# A nanobody against ribosomal protein eL33

The starting design is a 122-residue nanobody that rests all three CDR loops on its target, the large ribosomal subunit protein eL33 from the DPANN group.

Target sequence: MKARIVSFRRSRRRQNTKQVILKVENVDSKDKTKDLIGKEMIWKSPSGKEIKGKVSNFHGNSGAVRVILSKGVPGQAIGEEVELK

Starting design: QVQLVESGGGLVQAGGSLRLSCAASGSTSGILLRGWYRQAPGKQRELVAVIDSHGYTQYADSVEGRSTISSDNAKNTVYLQLSSLKPEDTAVYYCNAKSVDRYNYFKMYKYWGQGTQVTVSS

Here is the predicted structure of the unmutated complex.
């Protein structure tokens, strides 16, 4: 299924580049995110390097989810489409 | 549609400073990410800095510590403050925005400004 990286997850002290927020296609409520927990996201750099992550939790009440990445993605990853498996 | 207009480029001596501005107009509510890129003659366009809608910033290594990207949401304007300028910073600087469609978040658009020349003399 398709998702879009919409932001890094913020903390009160600093931004965490290892956590991103995804907007998921056809998922518009928190209840619909339950089946997404544990799904894998792969982000590919322009050079072809892969960074993997897993959906860790819902984010808000409108169907967004949090992804914990194996390592940080660059800020350019915001706005990119990814697949959840 | 989003239109981007850069200003603030020019000629400056090494060690000097410039502030570039990028004003956005049109359907700006869908903007996820704004940034600055640059292209020197004979080189590929490269990232300088980005800022997201929540104020997260990231910088290219070549300008880390010498640049600050910031936004004024009331004016729909993003700024790039460059300091300690070097001749290697000579390039055309382009403003960029990534935006999503308000009806289909999986339709993403990239917008570019016309570019503003920055020339750093030694």
């Amino acid at each position: 299924m398709k998702a879009r990286i919409v932001s890094f997850r913020r903390s009160r002290r600093r931004q965490n580049t290892k956590q991103v927020i995804l907007k998921v296609e056809n998922v518009d409520s928190k209840d619909k995110t339950k089946d997404l927990i544990g799904k894998e996201m792969i982000w590919k750099s322009p050079s072809g390097k892969e960074i993997k992550g897993k959906v860790s939790n819902f984010h808000g009440n409108s169907g967004a989810v949090r992804v914990i990445l194996s390592k940080g993605v660059p800020g350019q990853a915001i706005g990119e489409e990814v697949e959840l498996k | 549609q989003v239109q981007l207009v850069e200003s603030g480029g020019g000629l400056v001596q090494a060690g000097g400073s410039l502030r570039l501005s990028c004003a956005a107009s049109g359907s700006t509510s869908g903007i996820l990410l704004r940034g600055w890129y640059r292209q020197a003659p004979g080189k590929q366009r490269e990232l300088v800095a980005v800022i997201d809608s929540h104020g997260y910033t990231q910088y290219a290594d070549s300008v880390e510590g010498r640049s600050t990207i910031s936004s004024d949401n009331a004016k729909n304007t993003v700024y790039l403050q460059l300091s300690s300028l070097k001749p290697e910073d000579t390039a055309v600087y382009y403003c960029n925005a990534k935006s999503v469609d308000r009806y289909n978040y999986f339709k993403m658009y990239k917008y570019w400004g016309q570019g503003t020349q920055v020339t750093v003399s030694s």

Residues are numbered sequentially along each chain, not by an antibody scheme. In CDR3, Tyr105 and Phe106 make backbone hydrogen bonds to Arg4 on a target strand, Met108 lies against that arginine, and Lys98 bonds to the target backbone at Gln76 and Ile78. In CDR1, Leu32 and Leu33 cover target Val6 and Ile78. In CDR2, Asp52 touches target Ile78, Tyr56 meets target Phe8 and Thr17, and Gln58 reaches target Pro74 and Gly75.

All structures and outcomes here are computed predictions, and none has been tested experimentally.

## CDR3 and its neighbouring loops

What happens with isoleucine in place of Leu33, serine in place of Lys98 and tyrosine in place of Phe106?

Predicted affinity falls sharply, and the starting design remains the incumbent, the best so far. No reliable pose emerges. Serine is probably too short to make lysine's bonds to target Gln76 and Ile78, but any of the mutations could contribute.

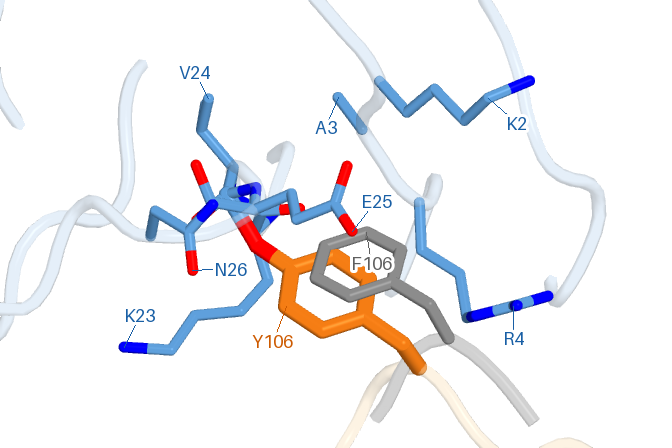
Tyrosine in place of Phe106 near target Lys2, Arg4 and Glu25, with the old side chain gray, the new one orange and the target blue. Only one of the repeated predictions is pictured each time, with dashes for its possible hydrogen bonds; the discussion ignores those that don't recur across predictions.

What does methionine in place of Phe106 do alone?

This design is predicted to bind more tightly and becomes the incumbent. Methionine keeps the backbone bond to target Arg4 and still lies against Lys2, Ala3 and Glu25, while giving up phenylalanine's packing with Arg4 and Val24. A flexible chain may fit this strand more comfortably than a rigid ring.

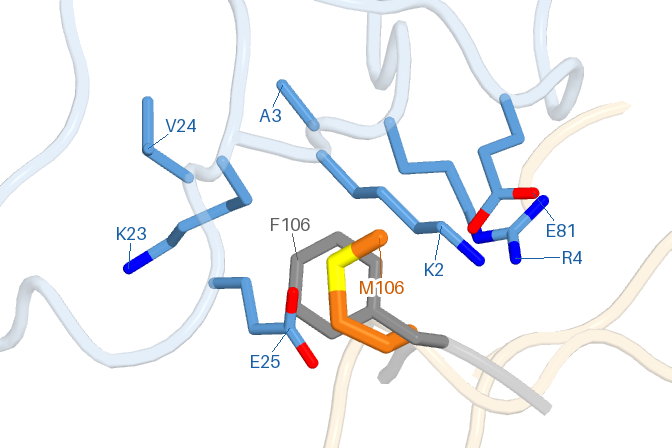
Methionine in place of Phe106, with target Lys2, Ala3, Arg4 and Glu25.

How does a design fare with glutamine in place of Leu33, asparagine in place of Tyr56 and tyrosine in place of Gln58?

Predicted affinity is about the same, so the incumbent stays. Gln33 bonds to the backbone of target Gly75, as Gln58 did before. Asn56 trades ring packing for a bond to the backbone of target Phe8, and Tyr58 spreads onto target Gln15 and Thr17. Asp52 loses target Ile78. Gains and losses appear to cancel.

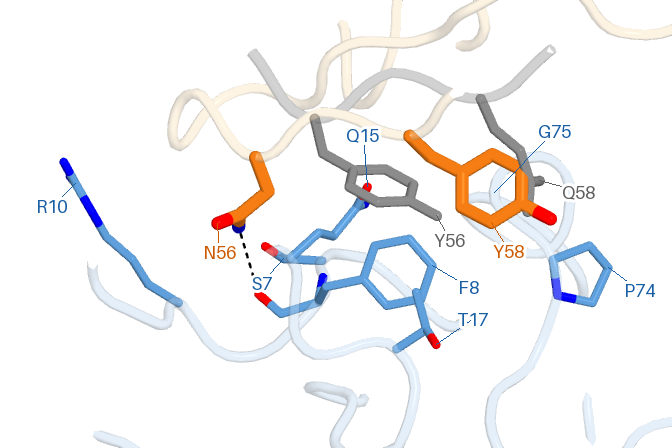
Tyrosine in place of Gln58 and asparagine in place of Tyr56, with target Phe8, Gln15 and Pro74.

What follows from phenylalanine in place of Leu32, arginine in place of Tyr56, glycine in place of Tyr105 and glutamine in place of Met108?

The set is computed to be strongly unfavorable, with no dependable placement on the target. Glycine removes the ring that covered target Val6 and Lys23 and may loosen CDR3, while arginine brings positive charge near an arginine-rich target loop. Neither explanation is tested separately.

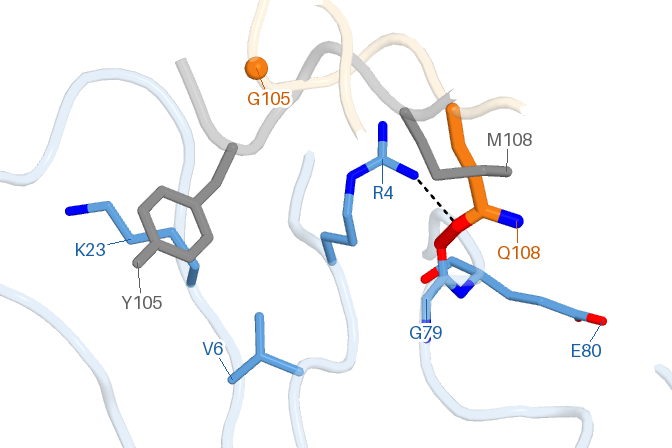
Glutamine in place of Met108 and glycine in place of Tyr105, with target Arg4, Val6 and Lys23.

What about phenylalanine in place of Asp52, histidine in place of Gln58, phenylalanine in place of Met106 and histidine in place of Lys110?

The design is predicted to bind far worse, and its pose is uncertain. It undoes the favorable methionine mutation, and a ring at position 52 may crowd target Ile78. Lys110, in CDR3, had no steady contact to lose.

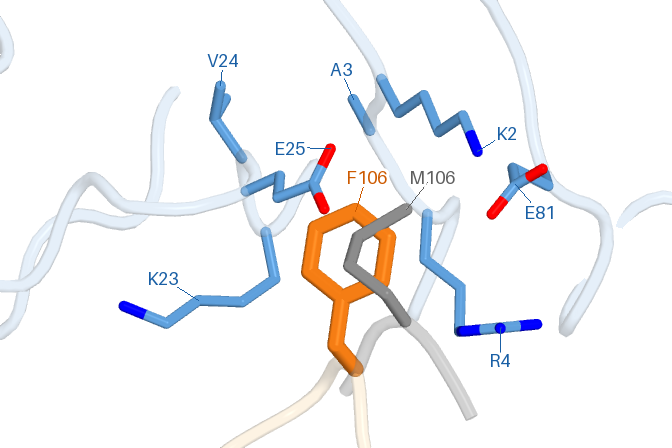
Phenylalanine in place of Met106, with target Lys2, Arg4 and Glu25.

## Around CDR2

What does tyrosine in place of Gln58 do by itself?

Predicted affinity barely moves, and the mutation is not kept. The ring lies against target Pro74 and Gly75 but gives up glutamine's bond to the Gly75 backbone, apparently an even trade.

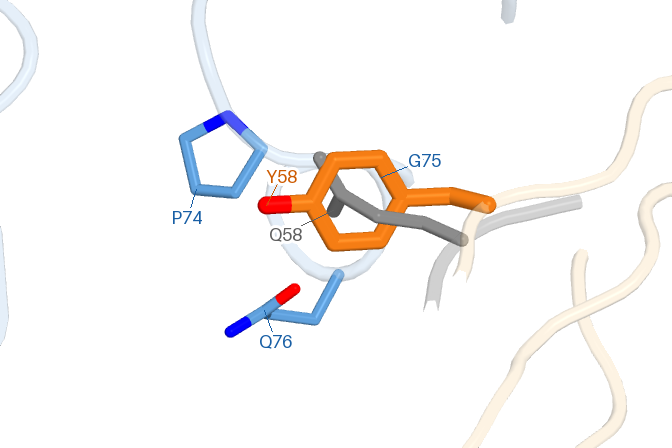
Tyrosine in place of Gln58, with target Pro74, Gly75 and Gln76.

What is the effect of histidine in place of Tyr56, isoleucine in place of Gln58 and glutamine in place of Lys107?

The nanobody is predicted to bind much more weakly. His56 only grazes target Phe8, where tyrosine packed. Ile58 finds new neighbours, including target Gln15 and Thr17, but its side chain cannot bond to Gly75, and Asp52 loses target Ile78. Position 107 in CDR3 hardly reaches target Arg4 either way, so the CDR2 mutations are the likelier cause.

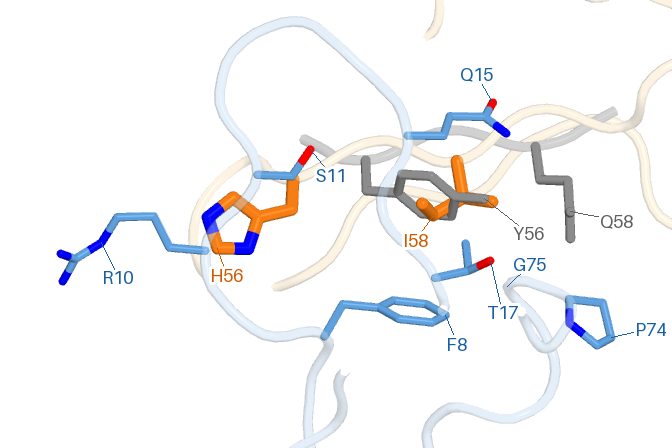
Isoleucine in place of Gln58 and histidine in place of Tyr56, with target Phe8, Thr17 and Gly75.

What comes of isoleucine in place of Asp52, leucine in place of Tyr56, leucine in place of Lys98 and arginine in place of Lys107?

Predicted affinity falls steeply, and no convincing complex forms. A leucine side chain cannot replace Lys98's hydrogen bonds to the target backbone. That is a plausible cost, though the CDR2 mutations may matter as much.

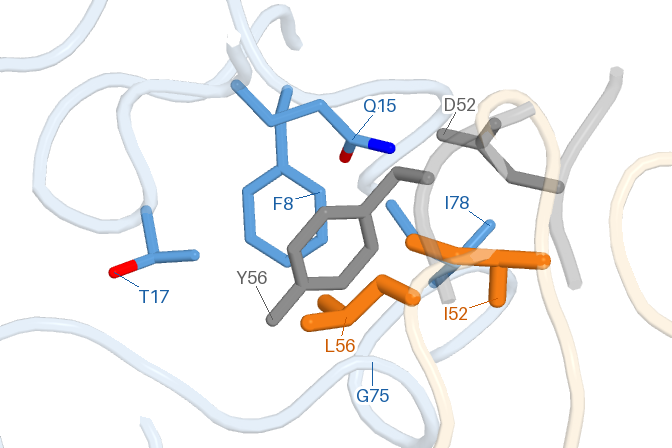
Leucine in place of Tyr56 and isoleucine in place of Asp52, with target Phe8, Thr17 and Ile78.

How does the incumbent respond to methionine in place of Leu33, arginine in place of Gln58 and aspartate in place of Lys98?

These mutations are computed to be highly unfavorable, leaving the pose unresolved. Lysine presumably donates its bonds to the carbonyl oxygens of target Gln76 and Ile78, which a short, negative aspartate could not do. Its share of the loss is unknown.

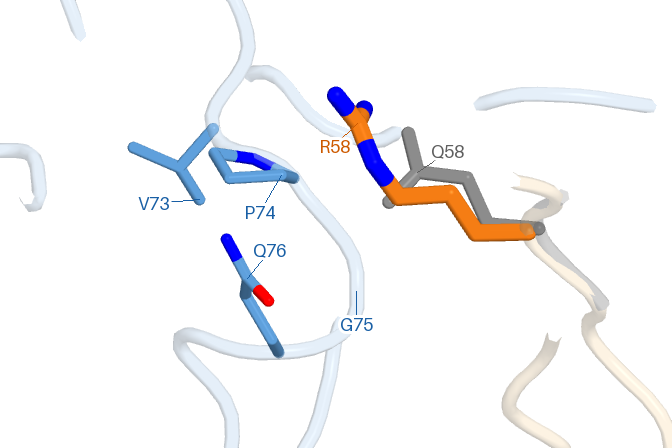
Arginine in place of Gln58, overlaid on the earlier design's pose, with target Pro74, Gly75 and Gln76.

What does glutamate in place of Asp52 change?

The design is predicted to bind about as well as the incumbent, which stays. The longer side chain keeps target Ile78 and reaches Ser7, but makes no hydrogen bond there.

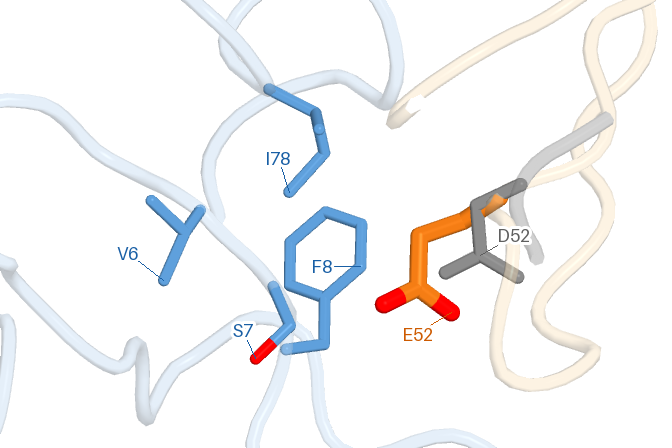
Glutamate in place of Asp52, with target Ser7, Phe8 and Ile78.

What happens with histidine in place of Tyr56, serine in place of Val100, lysine in place of Tyr105 and tryptophan in place of Met106?

Binding is predicted to be far weaker, with no trustworthy pose. Lys105 would sit near the like charges of target Arg4 and Lys23, and tryptophan may be too bulky where methionine already outdoes phenylalanine. His56 may also contribute, whereas Val100 in CDR3 only brushed target Arg4.

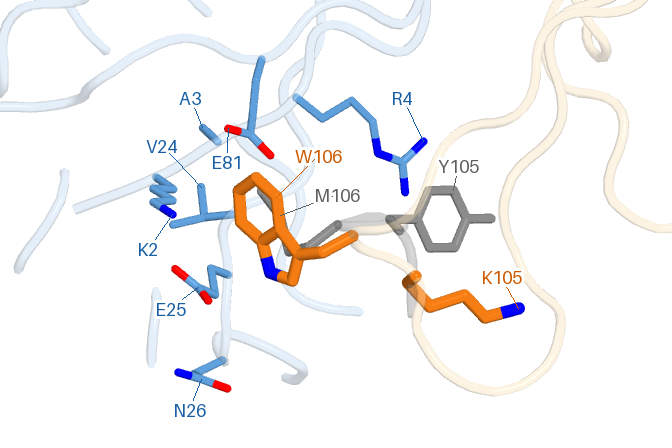
Tryptophan in place of Met106 and lysine in place of Tyr105, with target Lys2, Arg4 and Glu25.

## The target's short helix and its surroundings

How does glutamine in place of Leu33 fare alone?

Predicted affinity falls. Glutamine bonds to the backbone of target Gly75 in the helix and still touches Ile78, but leucine's contact with target Gln76 disappears, as does Asp52's with target Ile78. Here the new bond seems not to repay the lost packing.

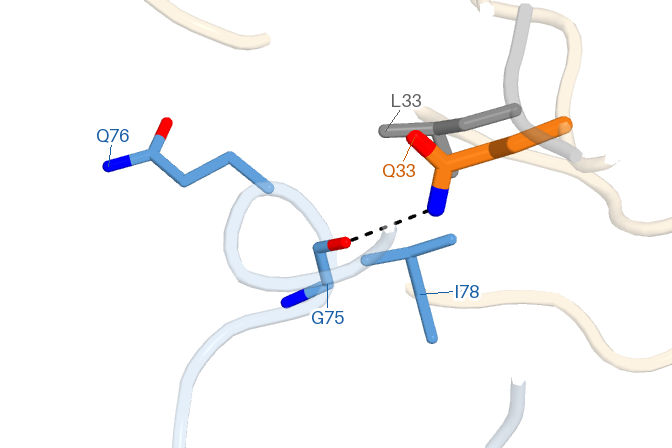
Glutamine in place of Leu33, with target Gly75, Gln76 and Ile78.

What if glutamine in place of Leu33 comes with glutamate in place of Asp52, tyrosine in place of Gln58 and leucine in place of Met108?

Predicted affinity rises, and all four mutations enter the incumbent. Glu52 now hydrogen-bonds to target Ser7 and the Phe8 backbone. Gln33 supplies the bond to target Gly75 that position 58 gives up, while Tyr58 covers target Gln15, Thr17, Pro74 and Gly75. Leu108 touches target Gly79 as well as Arg4, and framework Leu47 gains target Gly75.

Singly, the first three mutations were neutral or unfavorable. They may cooperate, but Leu108 is untested alone and could also explain the gain.

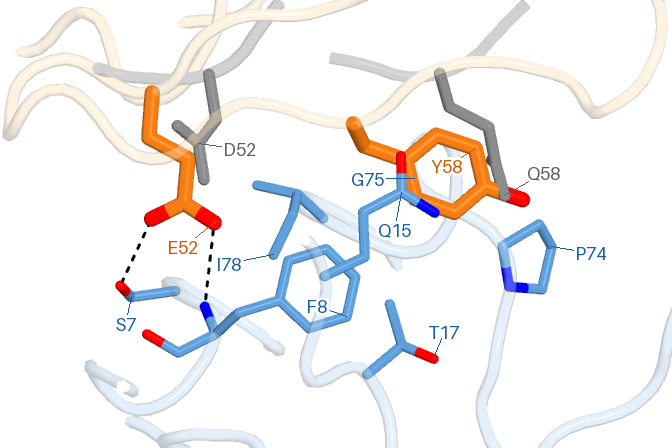
Tyrosine in place of Gln58 and glutamate in place of Asp52, with target Ser7, Phe8, Gln15 and Pro74.

What follows from valine in place of Leu32, phenylalanine in place of Tyr56, histidine in place of Tyr58 and isoleucine in place of Leu108?

This design is predicted to bind much worse and cannot be placed reliably. Phenylalanine lacks the hydroxyl that probably bonds the incumbent's Tyr56 to the backbone of target Asn16. Smaller side chains at 32 and 58 may also cover target Val6 and Pro74 less well.

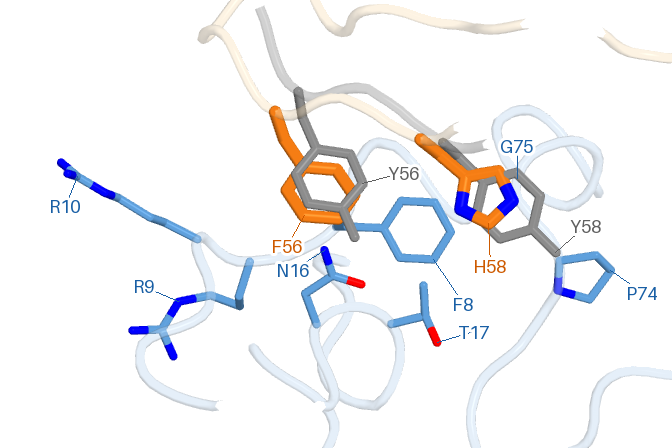
Histidine in place of Tyr58 and phenylalanine in place of Tyr56, with target Phe8, Asn16 and Pro74.

## The target's first strand and adjoining loop

What is the effect of glutamate in place of Gly30, asparagine in place of Tyr56 and threonine in place of Lys107?

The design is predicted to bind better and takes over as incumbent. Asn56 bonds to the backbone of target Phe8 and rests against Arg10, replacing tyrosine's packing with Phe8 and bond to Asn16. Glu30 in CDR1 has no steady contact, and Thr107 only skims target Arg4. Both make the binder less positive, which may suit this basic target, so asparagine cannot take sole credit.

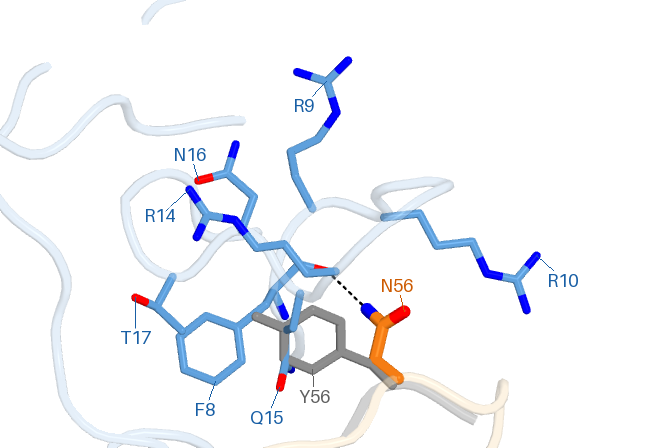
Asparagine in place of Tyr56, with target Phe8, Arg10 and Asn16.

What about serine in place of Glu52, histidine in place of Thr57 and tyrosine in place of Met106?

Predicted affinity drops a long way, and no clear pose remains. Serine is probably too short to bridge target Ser7 and Phe8, and tyrosine returns a ring to position 106. Thr57 in CDR2 scarcely met target Gln15.

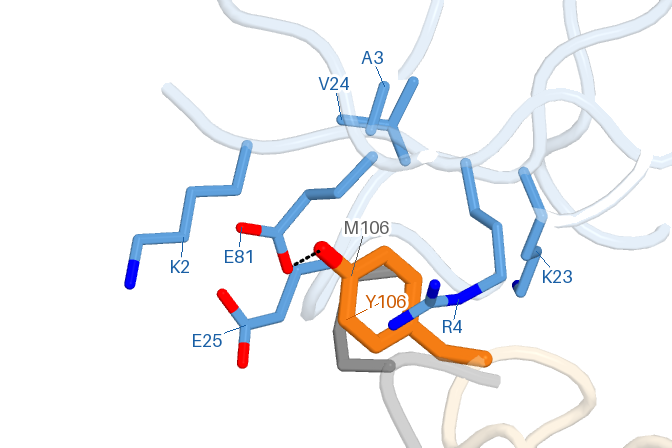
Tyrosine in place of Met106, with target Lys2, Arg4 and Glu25.

What comes of leucine in place of Gln33, valine in place of His54 and glutamate in place of Val100?

Together they are computed to be very unfavorable. Leu33 loses the bond to target Gly75, Val54 in CDR2 loses histidine's bond to target Ser7, and Glu52 leaves target Ile78. Glu100 gains salt bridges with target Arg4 and Lys23, and Tyr105 gains target Val24, but these apparently cannot compensate. Salt bridges often yield little because both charges must shed water.

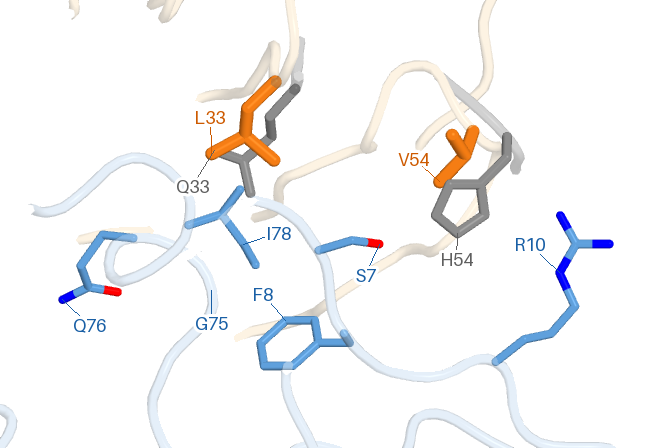
Leucine in place of Gln33 and valine in place of His54, with target Ser7, Gly75 and Ile78.

How does a design fare with isoleucine in place of Leu32, glutamine in place of Thr57 and isoleucine in place of Leu108?

It is predicted to bind more weakly. Ile32 loses target Val6, while Ile108 keeps leucine's contacts and Gln57 stays peripheral. Tyr105 exchanges its backbone bond to target Arg4 for bonds to Val24 and Val27, and Glu52 loses target Ile78. Isoleucine's branching close to the backbone may shift how the loops sit.

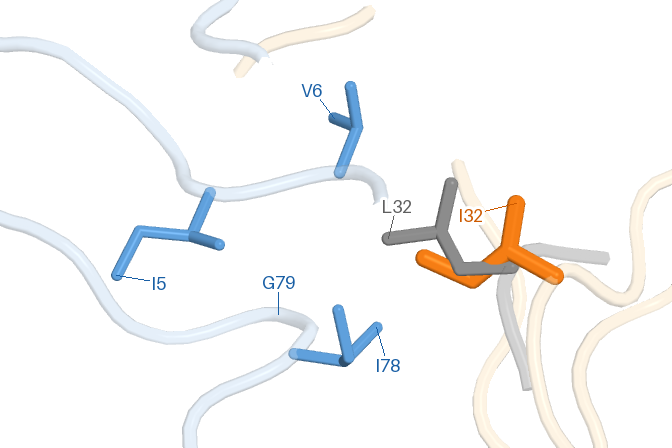
Isoleucine in place of Leu32, with target Val6 and Ile78.

What happens with serine in place of Leu32, glycine in place of Asn56 and arginine in place of Leu108?

Predicted affinity falls greatly, with no settled pose, and the incumbent stands. Serine offers little cover for target Val6 and Ile78, glycine removes the amide beside target Phe8, and arginine may repel target Arg4. Any of these could contribute.

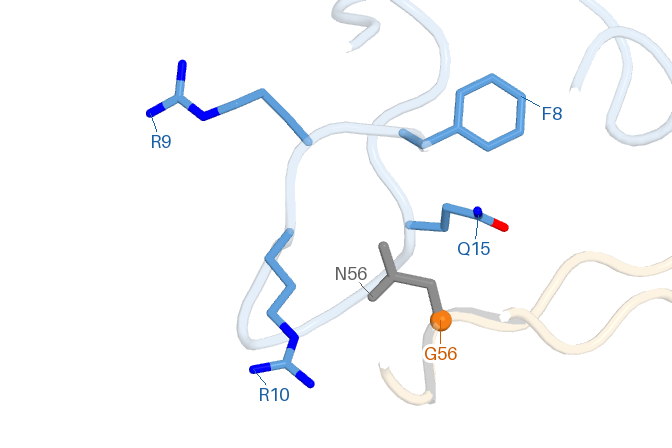
Glycine in place of Asn56, overlaid on the earlier design's pose, with target Phe8 and Arg10.

## The whole interface

The best design overall carries Glu30, Gln33, Glu52, Asn56, Tyr58, Met106, Thr107 and Leu108. It is predicted to bind far more tightly than the start, with moderate confidence in the modelled interface.

Final design: QVQLVESGGGLVQAGGSLRLSCAASGSTSEILQRGWYRQAPGKQRELVAVIESHGNTYYADSVEGRSTISSDNAKNTVYLQLSSLKPEDTAVYYCNAKSVDRYNYMTLYKYWGQGTQVTVSS

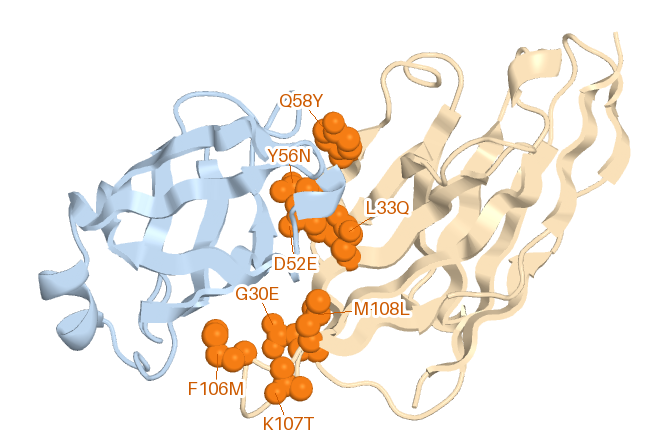
The final complex, with the target pale blue, the binder pale orange and side chains that differ from the start as orange spheres.

The predictions favor a binder that hydrogen-bonds to this target's backbone: Lys98 to target Gln76 and Ile78, Gln33 to target Gly75, and Glu52 and Asn56 to target Phe8. Glu52 and His54 also engage target Ser7. These positions appear to want polar side chains of suitable reach, although Gln33, Glu52 and Asn56 are favored only as parts of combinations.

Around those bonds, the predictions favor Leu32 over target Val6 and Ile78, Tyr58 across target Pro74 and Gly75, and Leu108 against target Arg4 and Gly79. Tyr105 and a flexible Met106 hold target Arg4 through their backbones, and that methionine is the only mutation shown to help alone.

They argue against rings at 106, replacing Lys98, shrinking Leu32 or Tyr105, and adding positive charge near the target's arginines. Most of these warnings come from mutations made together, so each is less certain than the result for its group.